Engineer: The target is the transcriptional regulatory protein CusR from Gammaproteobacteria, possibly one domain of it: MSLRRSGQTSRLQVDDLVMELTTRKVSRAGQELHLSPICWALLEHLMRASPEPVPRERLESKIWGDEPPDSNTLKVHMHRLRKTVDKPFGRPLIHTLAGVGIQVKAHA

The starting binder is a nanobody, numbered sequentially: QVQLVQSGGGLVQAGGSLRLSCAASVRLDDLPNVGWYRQAPGKQRELVADINRDGVIIYADSGKGRFTISRDNAKNTVYLQMNRLKPEDTAVYYCHAFLNEDLGPGAWGQGTQVTVSS

Structure prediction before any mutation:
């Protein structure tokens, strides 16, 4: 695996949602978004896995480690993330799959 | 390694106030988010309040209007001011500092008991 493919990803994109990892900029439909550091980390993890869903437990572990808080804590951050990334735009990219996890995916 | 040392807490009658402190071993400017969580007996930890490096704050509903999170960069300390305390606020309170992905999931303070008697 080349050095560039093995871990030197500088940009993640799903549909019109773009994260520039080096400059830590995120945009949707060309509009720059502002995310808290926790929301940034959640989105980055979701976009790296896209289109595969990520179990809630993995997201929680990423932020809080082995003793995560109750599920309402992740819900608070996911609500803020959706309010920034999806709500102002007509087509949501962040989806909850009941019993499976959370997914960032474009619709065909 | 980031270490968080908590102080404050104790026993107080309902209606009283306490201020919890969380002192970080590094500059607060290097900690993107610091938050307060609480754990009542038999329950999981729940969010109380979080403040990010830019000063943006989240409050959970349980303490909203009564609790105030703040930070003092000169002292590398984050505070939780708790007013009009109720017996339901009885819990062990923990601070947590989020680190970026490269440094791991972050650090927890050691916990501080808050007991509110009627």
């Amino acid at each position: 695996m080349s050095l560039r493919r093995s871990g030197q990803t500088s940009r993640l994109q799903v549909d019109d949602l773009v994260m520039e990892l080096t400059t830590r900029k995120v945009s949707r439909a060309g509009q720059e978004l502002h995310l808290s550091p926790i929301c940034w980390a959640l989105l980055e993890h979701l976009m790296r896995a896209s289109p595969e869903p990520v179990p809630r437990e993995r997201l929680e572990s990423k932020i809080w480690g082995d003793e995560p808080p109750d599920s309402n804590t992740l819900k608070v951050h996911m609500h803020r993330l959706r309010k920034t990334v999806d709500k102002p735009f007509g087509r949501p990219l962040i989806h909850t799959l009941a019993g499976v996890g959370i997914q960032v995916k474009a619709h065909a | 390694q980031v270490q968080l040392v908590q102080s404050g807490g104790g026993l107080v009658q309902a209606g009283g106030s306490l201020r919890l402190s969380c002192a970080a071993s590094v500059r607060l400017d290097d900690l993107p988010n610091v938050g307060w969580y609480r754990q009542a007996p038999g329950k999981q930890r729940e969010l109380v309040a979080d403040i990010n490096r830019d000063g943006v704050i989240i409050y959970a509903d349980s303490g909203k209007g009564r609790f105030t999170i703040s930070r003092d960069n000169a002292k590398n300390t984050v505070y939780l001011q708790m007013n009009r305390l109720k017996p339901e606020d009885t819990a062990v309170y923990y601070c947590h500092a989020f680190l970026n992905e490269d440094l791991g999931p972050g650090a927890w303070g050691q916990g501080t008991q808050v007991t509110v008697s009627s």

Analyst: All structures and binding effects here are predicted; none are measured.

Engineer: The first trial is P32W in CDR1, where the proline rests against the target's P37. Is it predicted to strengthen binding?

Analyst: No, predicted binding gets far weaker, and the model cannot place the binder reliably. Tryptophan may be too bulky here, or the loop may need proline's rigidity.

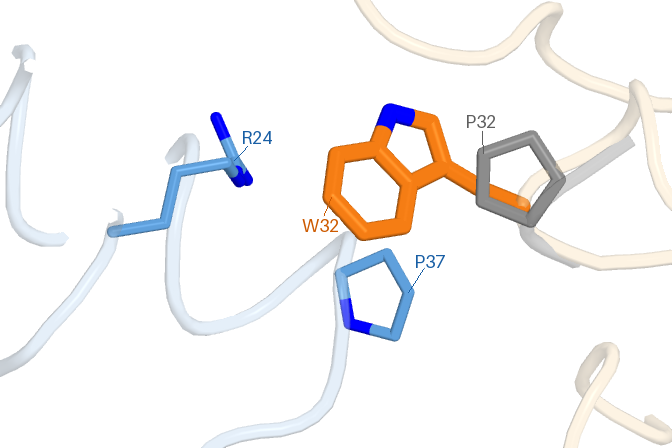
P32W laid onto the earlier pose near target R24 and P37, with the old side chain gray, the new one orange and target residues blue. Only one of the repeated predictions is pictured each time, with dashes for its possible hydrogen bonds; the text counts only contacts that most of the models share.

Engineer: In CDR2, D50 grazes the target's I38, and I57 grazes its R80. What is the expected affinity change for D50Y/I57V?

Analyst: A large decrease, with no dependable pose. Tyrosine might crowd the interface, but the two substitutions cannot be judged separately.

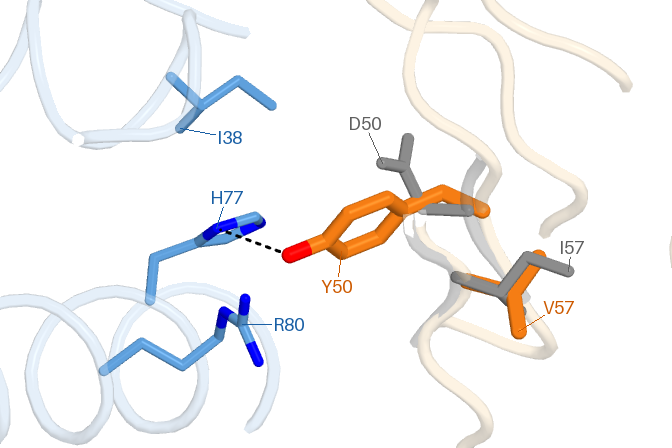
D50Y/I57V with target I38, H77 and R80.

Engineer: N100 in CDR3 has no steady contact with the target. In the model, does N100Y tighten or loosen the complex?

Analyst: It tightens the modelled complex greatly and becomes the current lead. Y100 lies against the target's R24, P37 and W40, although the binder's P105 leaves target G65. Arginine, proline and tryptophan all pair well with an aromatic ring, which probably covers a surface that asparagine leaves unused.

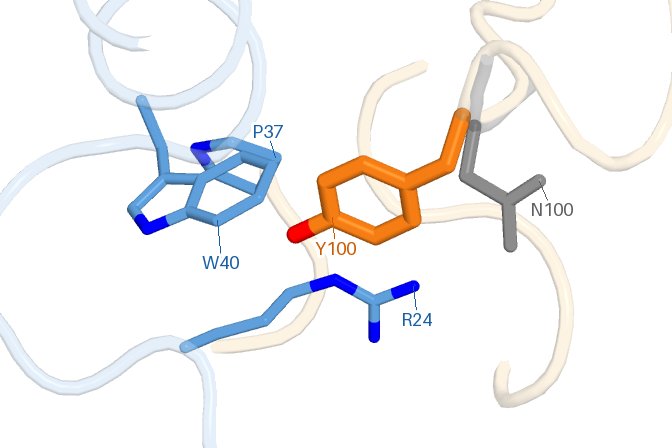
N100Y with target R24, P37 and W40.

Engineer: In that lead, N33 of CDR1 touches the target's P37 and I38, while G106 of CDR3 has no steady partner. Tell me whether N33D/G106S is predicted to gain or lose affinity.

Analyst: It gains predicted affinity, and both substitutions are carried forward. D33 keeps only the I38 contact, and S106 brushes target I63. These contacts do not explain the gain or show which substitution provides it.

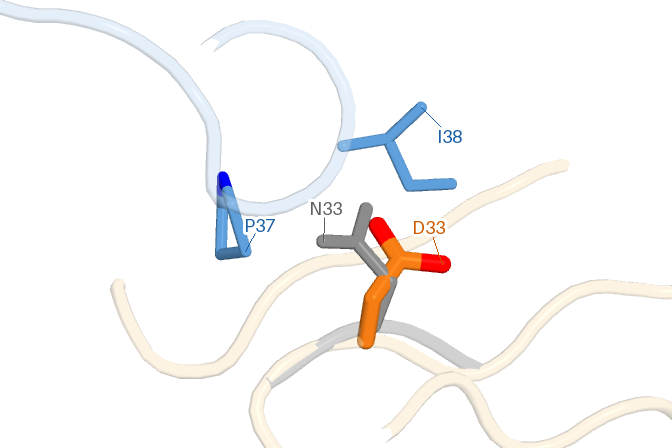
N33D with target P37 and I38.

Engineer: I58 in CDR2 leans on the target's R80, and L99 in CDR3 makes no lasting contact. Say we engineered in I58N/L99W. Gain, loss, or no real change?

Analyst: A large predicted loss, and the binder's placement becomes uncertain. Asparagine may suit the hydrocarbon stem of R80 less well than isoleucine does, or tryptophan may disturb CDR3.

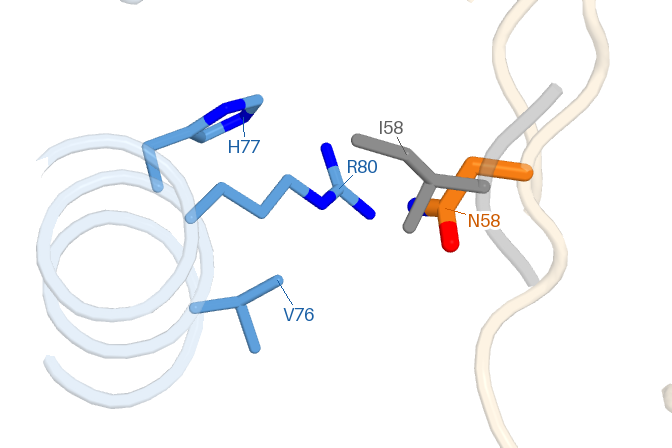
I58N with target V76, H77 and R80.

Engineer: Now the same swap of I58, beside target R80, is paired with one at G104, a CDR3 residue with no steady contact. Does I58N/G104Y strengthen predicted binding?

Analyst: No, it gets far weaker in the model. N58 still meets R80, and Y104 finds no partner. The binder's P105 gains contact with target K62 and I63, and S106 with target W64, but two salt bridges disappear: binder E101 to target K62, and binder D102 to target R24. Replacing a flexible glycine may reshape CDR3, though I58N could also contribute.

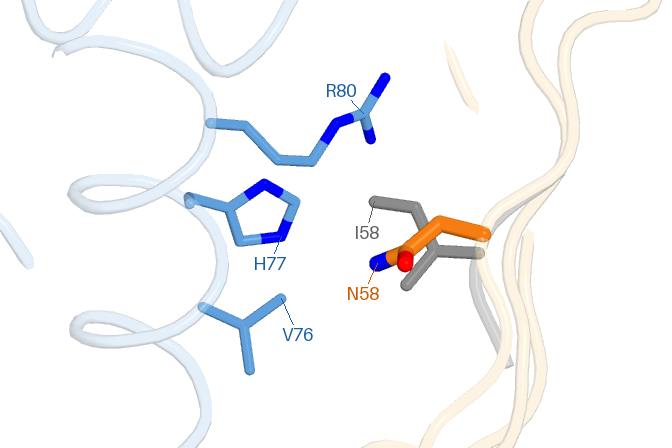
I58N with target V76, H77 and R80.

Engineer: I57 only skims the target's R80, while Y100 covers its R24, P37 and W40. What is the expected affinity change for I57L/Y100P?

Analyst: A large decrease. The backbone of L57 hydrogen-bonds to R80, but P100 holds no steady contact. The binder's D102 loses its salt bridge, and its E101 sits near the like-charged target E44. Losing the aromatic ring and constraining the loop probably outweigh the new bond.

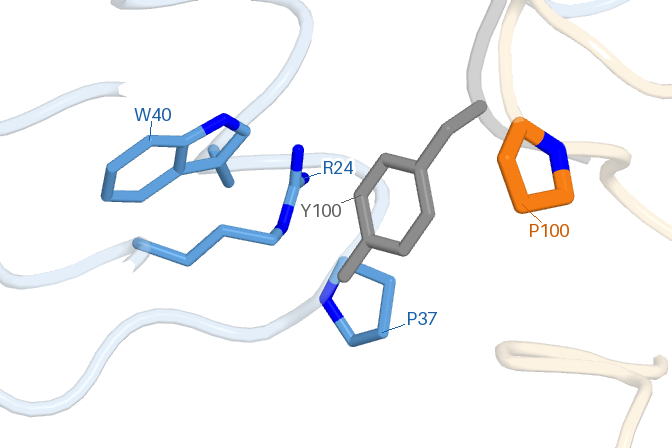
Y100P with target R24, P37 and W40.

Engineer: N52 in CDR2 touches the target's P37, and D102 in CDR3 has that salt bridge to R24. Does N52R/D102G tighten or loosen the modelled complex?

Analyst: It loosens it considerably. R52 reaches target S36 as well as P37, but G102 has no stable contact. Leaving R24 without this partner may be costly, as may placing a long, charged arginine at position 52.

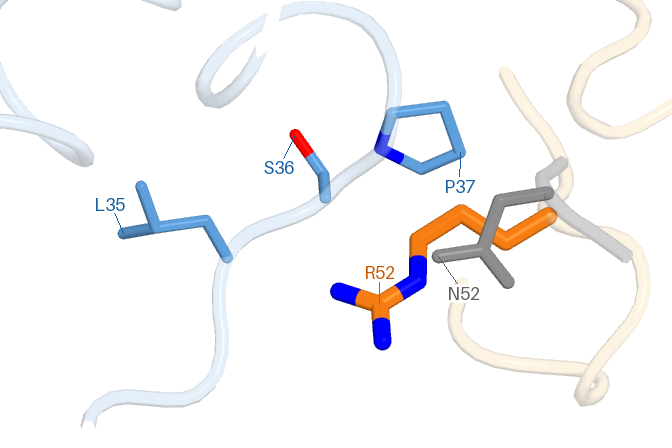
N52R with target L35, S36 and P37.

Engineer: F98 in CDR3 nestles among the target's P37, I38, A41 and I63, and S106 just reaches I63. Tell me whether F98M/S106Y should gain or lose affinity.

Analyst: It is predicted to lose a great deal, and no trustworthy pose emerges. Flexible methionine may fill that hydrophobic patch less well than a flat ring, and tyrosine may be too large at 106.

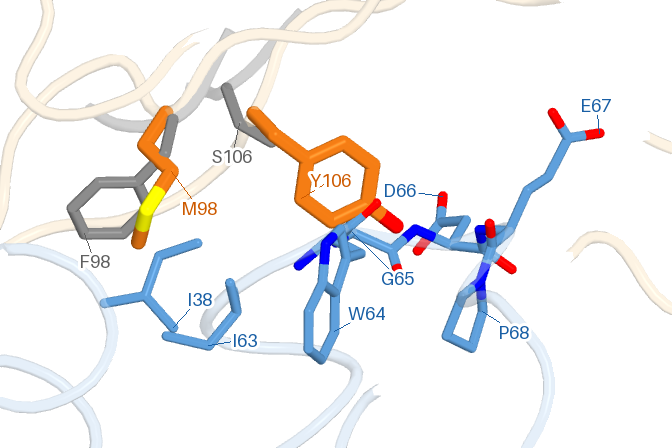
F98M/S106Y laid onto the earlier pose, near target I38, I63, W64 and E67.

Engineer: P32 sits against the target's P37, and D50 lightly touches its I38. Say we introduced P32I/D50Y. Gain, loss, or no real change?

Analyst: A large predicted loss, without a settled pose. This second replacement of P32 fits a need for proline, but D50Y also appears in an earlier losing pair, so either could be responsible.

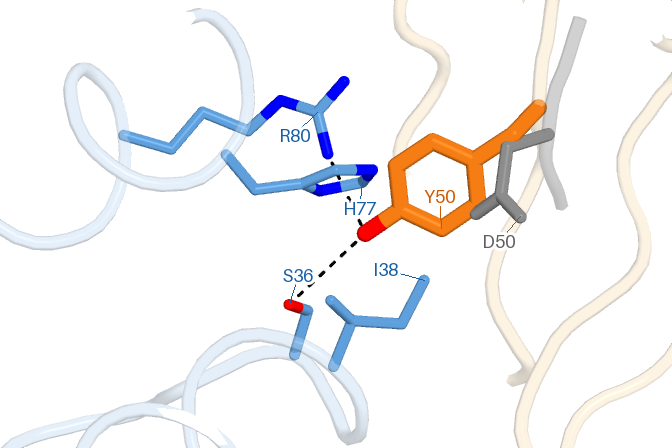
D50Y with target S36, I38, H77 and R80.

Engineer: F98 contacts the target's P37, I38, A41 and I63, and Y100 its R24, P37 and W40. Does F98I/Y100W strengthen binding in the model?

Analyst: No, modelled binding gets far weaker, and the pose is unreliable. Both new side chains are hydrophobic, so shape may matter: isoleucine is branched and tryptophan larger than tyrosine. Neither is tested alone.

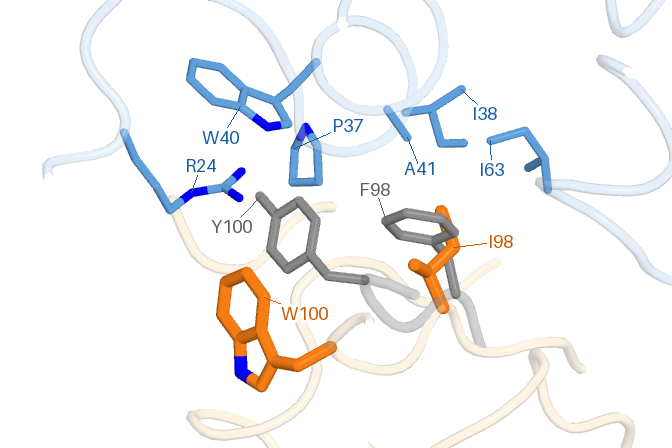
F98I/Y100W with target R24, P37, I38, W40, A41 and I63.

Engineer: D33 lies against the target's I38, and D102 pairs with the charge of its R24. What is the expected affinity change for D33E/D102W?

Analyst: An increase, making this the current lead. E33 touches both P37 and I38 and hydrogen-bonds to the I38 backbone, plausibly thanks to its extra length. W102 trades the salt bridge for packing against target R24 and W40, while the binder's Y37 loses its packing on target W64. The salt bridge thus seems replaceable by a broad aromatic surface, though the gain belongs to the pair.

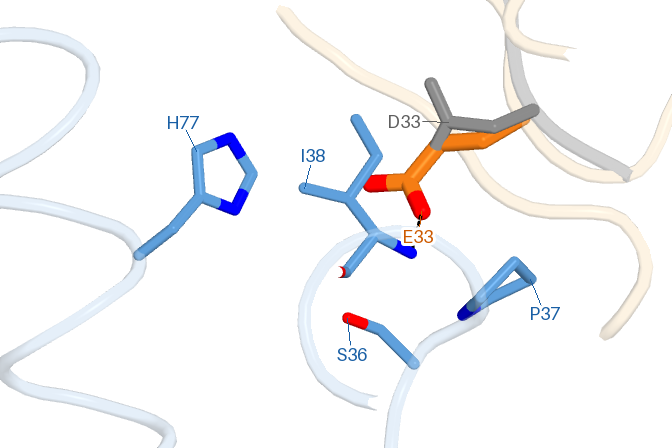
D33E with target S36, P37, I38 and H77.

Engineer: Y100 still covers the target's R24, P37 and W40. In the model, does Y100S tighten or loosen the complex?

Analyst: It loosens the modelled complex sharply. S100 makes no steady contact, the binder's W102 leaves R24 and W40, and its E101 parts from target K62. New contacts from binder Y37 and S106 to target W64 do not compensate. This lone substitution suggests that tyrosine both grips the target and positions its neighbors.

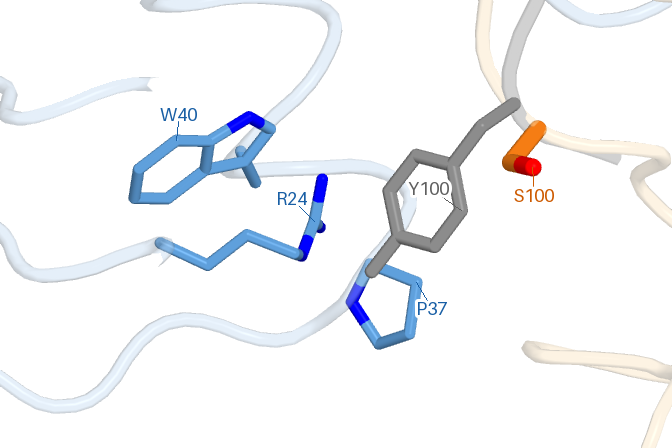
Y100S with target R24, P37 and W40.

Engineer: E101 in CDR3 forms a salt bridge with the target's K62. Tell me whether E101D is expected to gain or lose affinity.

Analyst: It loses much of its predicted affinity. D101 merely grazes target P37, the binder's Y100 and W102 both leave target W40, and its H96 loses a hydrogen bond to the target's I63 backbone. The charge is unchanged, so the shorter side chain probably cannot reach K62 with the loop in place.

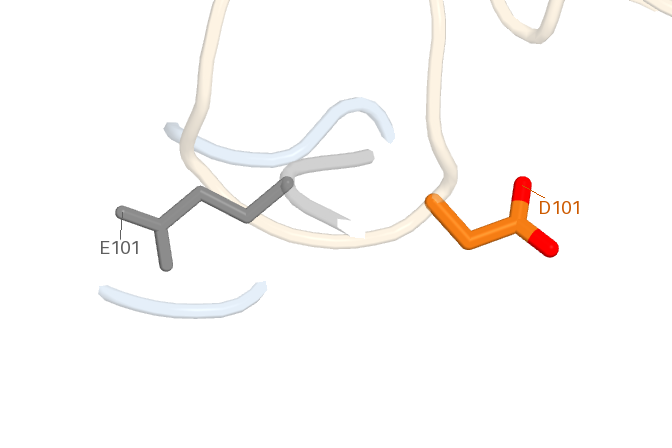
E101D with the old binder laid onto the new pose, and no target residue close enough to draw.

Engineer: N52 rests on the target's P37, and F98 on its P37, I38, A41 and I63. Say we made N52T/F98L. Gain, loss, or no real change?

Analyst: A large predicted loss. T52 keeps the P37 contact, but L98 retains only P37 and I38, and the binder's Y100 comes away from target R24, P37 and W40. Leucine probably cannot span the patch and support the loop, although N52T may play a part.

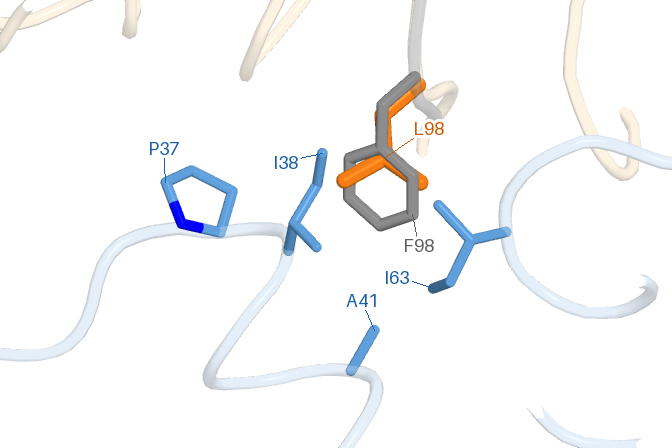
F98L with target P37, I38, A41 and I63.

Engineer: D50 brushes the target's I38 and H77, and F98 fills that same hydrophobic patch. Does D50T/F98P strengthen predicted binding?

Analyst: No, it gets far weaker, with no credible modelled pose. Proline removes the aromatic ring and restricts the backbone, which could disrupt CDR3, but the effect of D50T cannot be separated out.

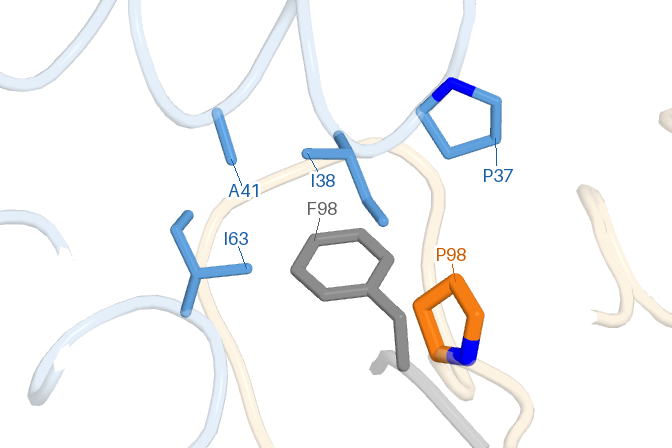
F98P with target P37, I38, A41 and I63.

Engineer: Which design is best overall, and what does this target want from a binder?

Analyst: The best carries N33E/N100Y/D102W/G106S relative to the start, with far better predicted binding and a confidently modelled interface: QVQLVQSGGGLVQAGGSLRLSCAASVRLDDLPEVGWYRQAPGKQRELVADINRDGVIIYADSGKGRFTISRDNAKNTVYLQMNRLKPEDTAVYYCHAFLYEWLGPSAWGQGTQVTVSS

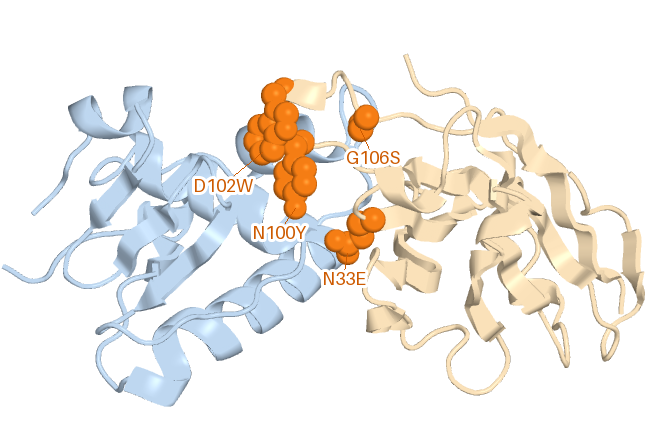
The final complex, with the target pale blue, the binder pale orange and side chains that differ from the start as orange spheres.

The predictions favor an aromatic CDR3, with binder F98 on target P37, I38, A41 and I63, Y100 on R24, P37 and W40, and W102 on R24 and W40. They also favor long acidic side chains, with binder E101 reaching target K62 and E33 reaching the I38 backbone. Single substitutions support Y100 and E101 most directly; the evidence for F98, W102 and E33 comes from pairs.

Around this core, binder P32 and N52 touch target P37, I58 meets V76 and R80, and H96 and S106 hydrogen-bond to the I63 backbone. The framework, never varied here, also contributes: binder Y37 and W108 engage target W64, R45 forms a salt bridge with E67, and L47 meets T73.

The predictions argue against shrinking Y100, shortening E101 or putting tryptophan at 32. More tentatively, they disfavor non-aromatic residues at 98 and replacements of D50 or I58, all tried only in pairs. Keeping a side chain's charge or hydrophobicity does not appear to be enough when its reach and shape change.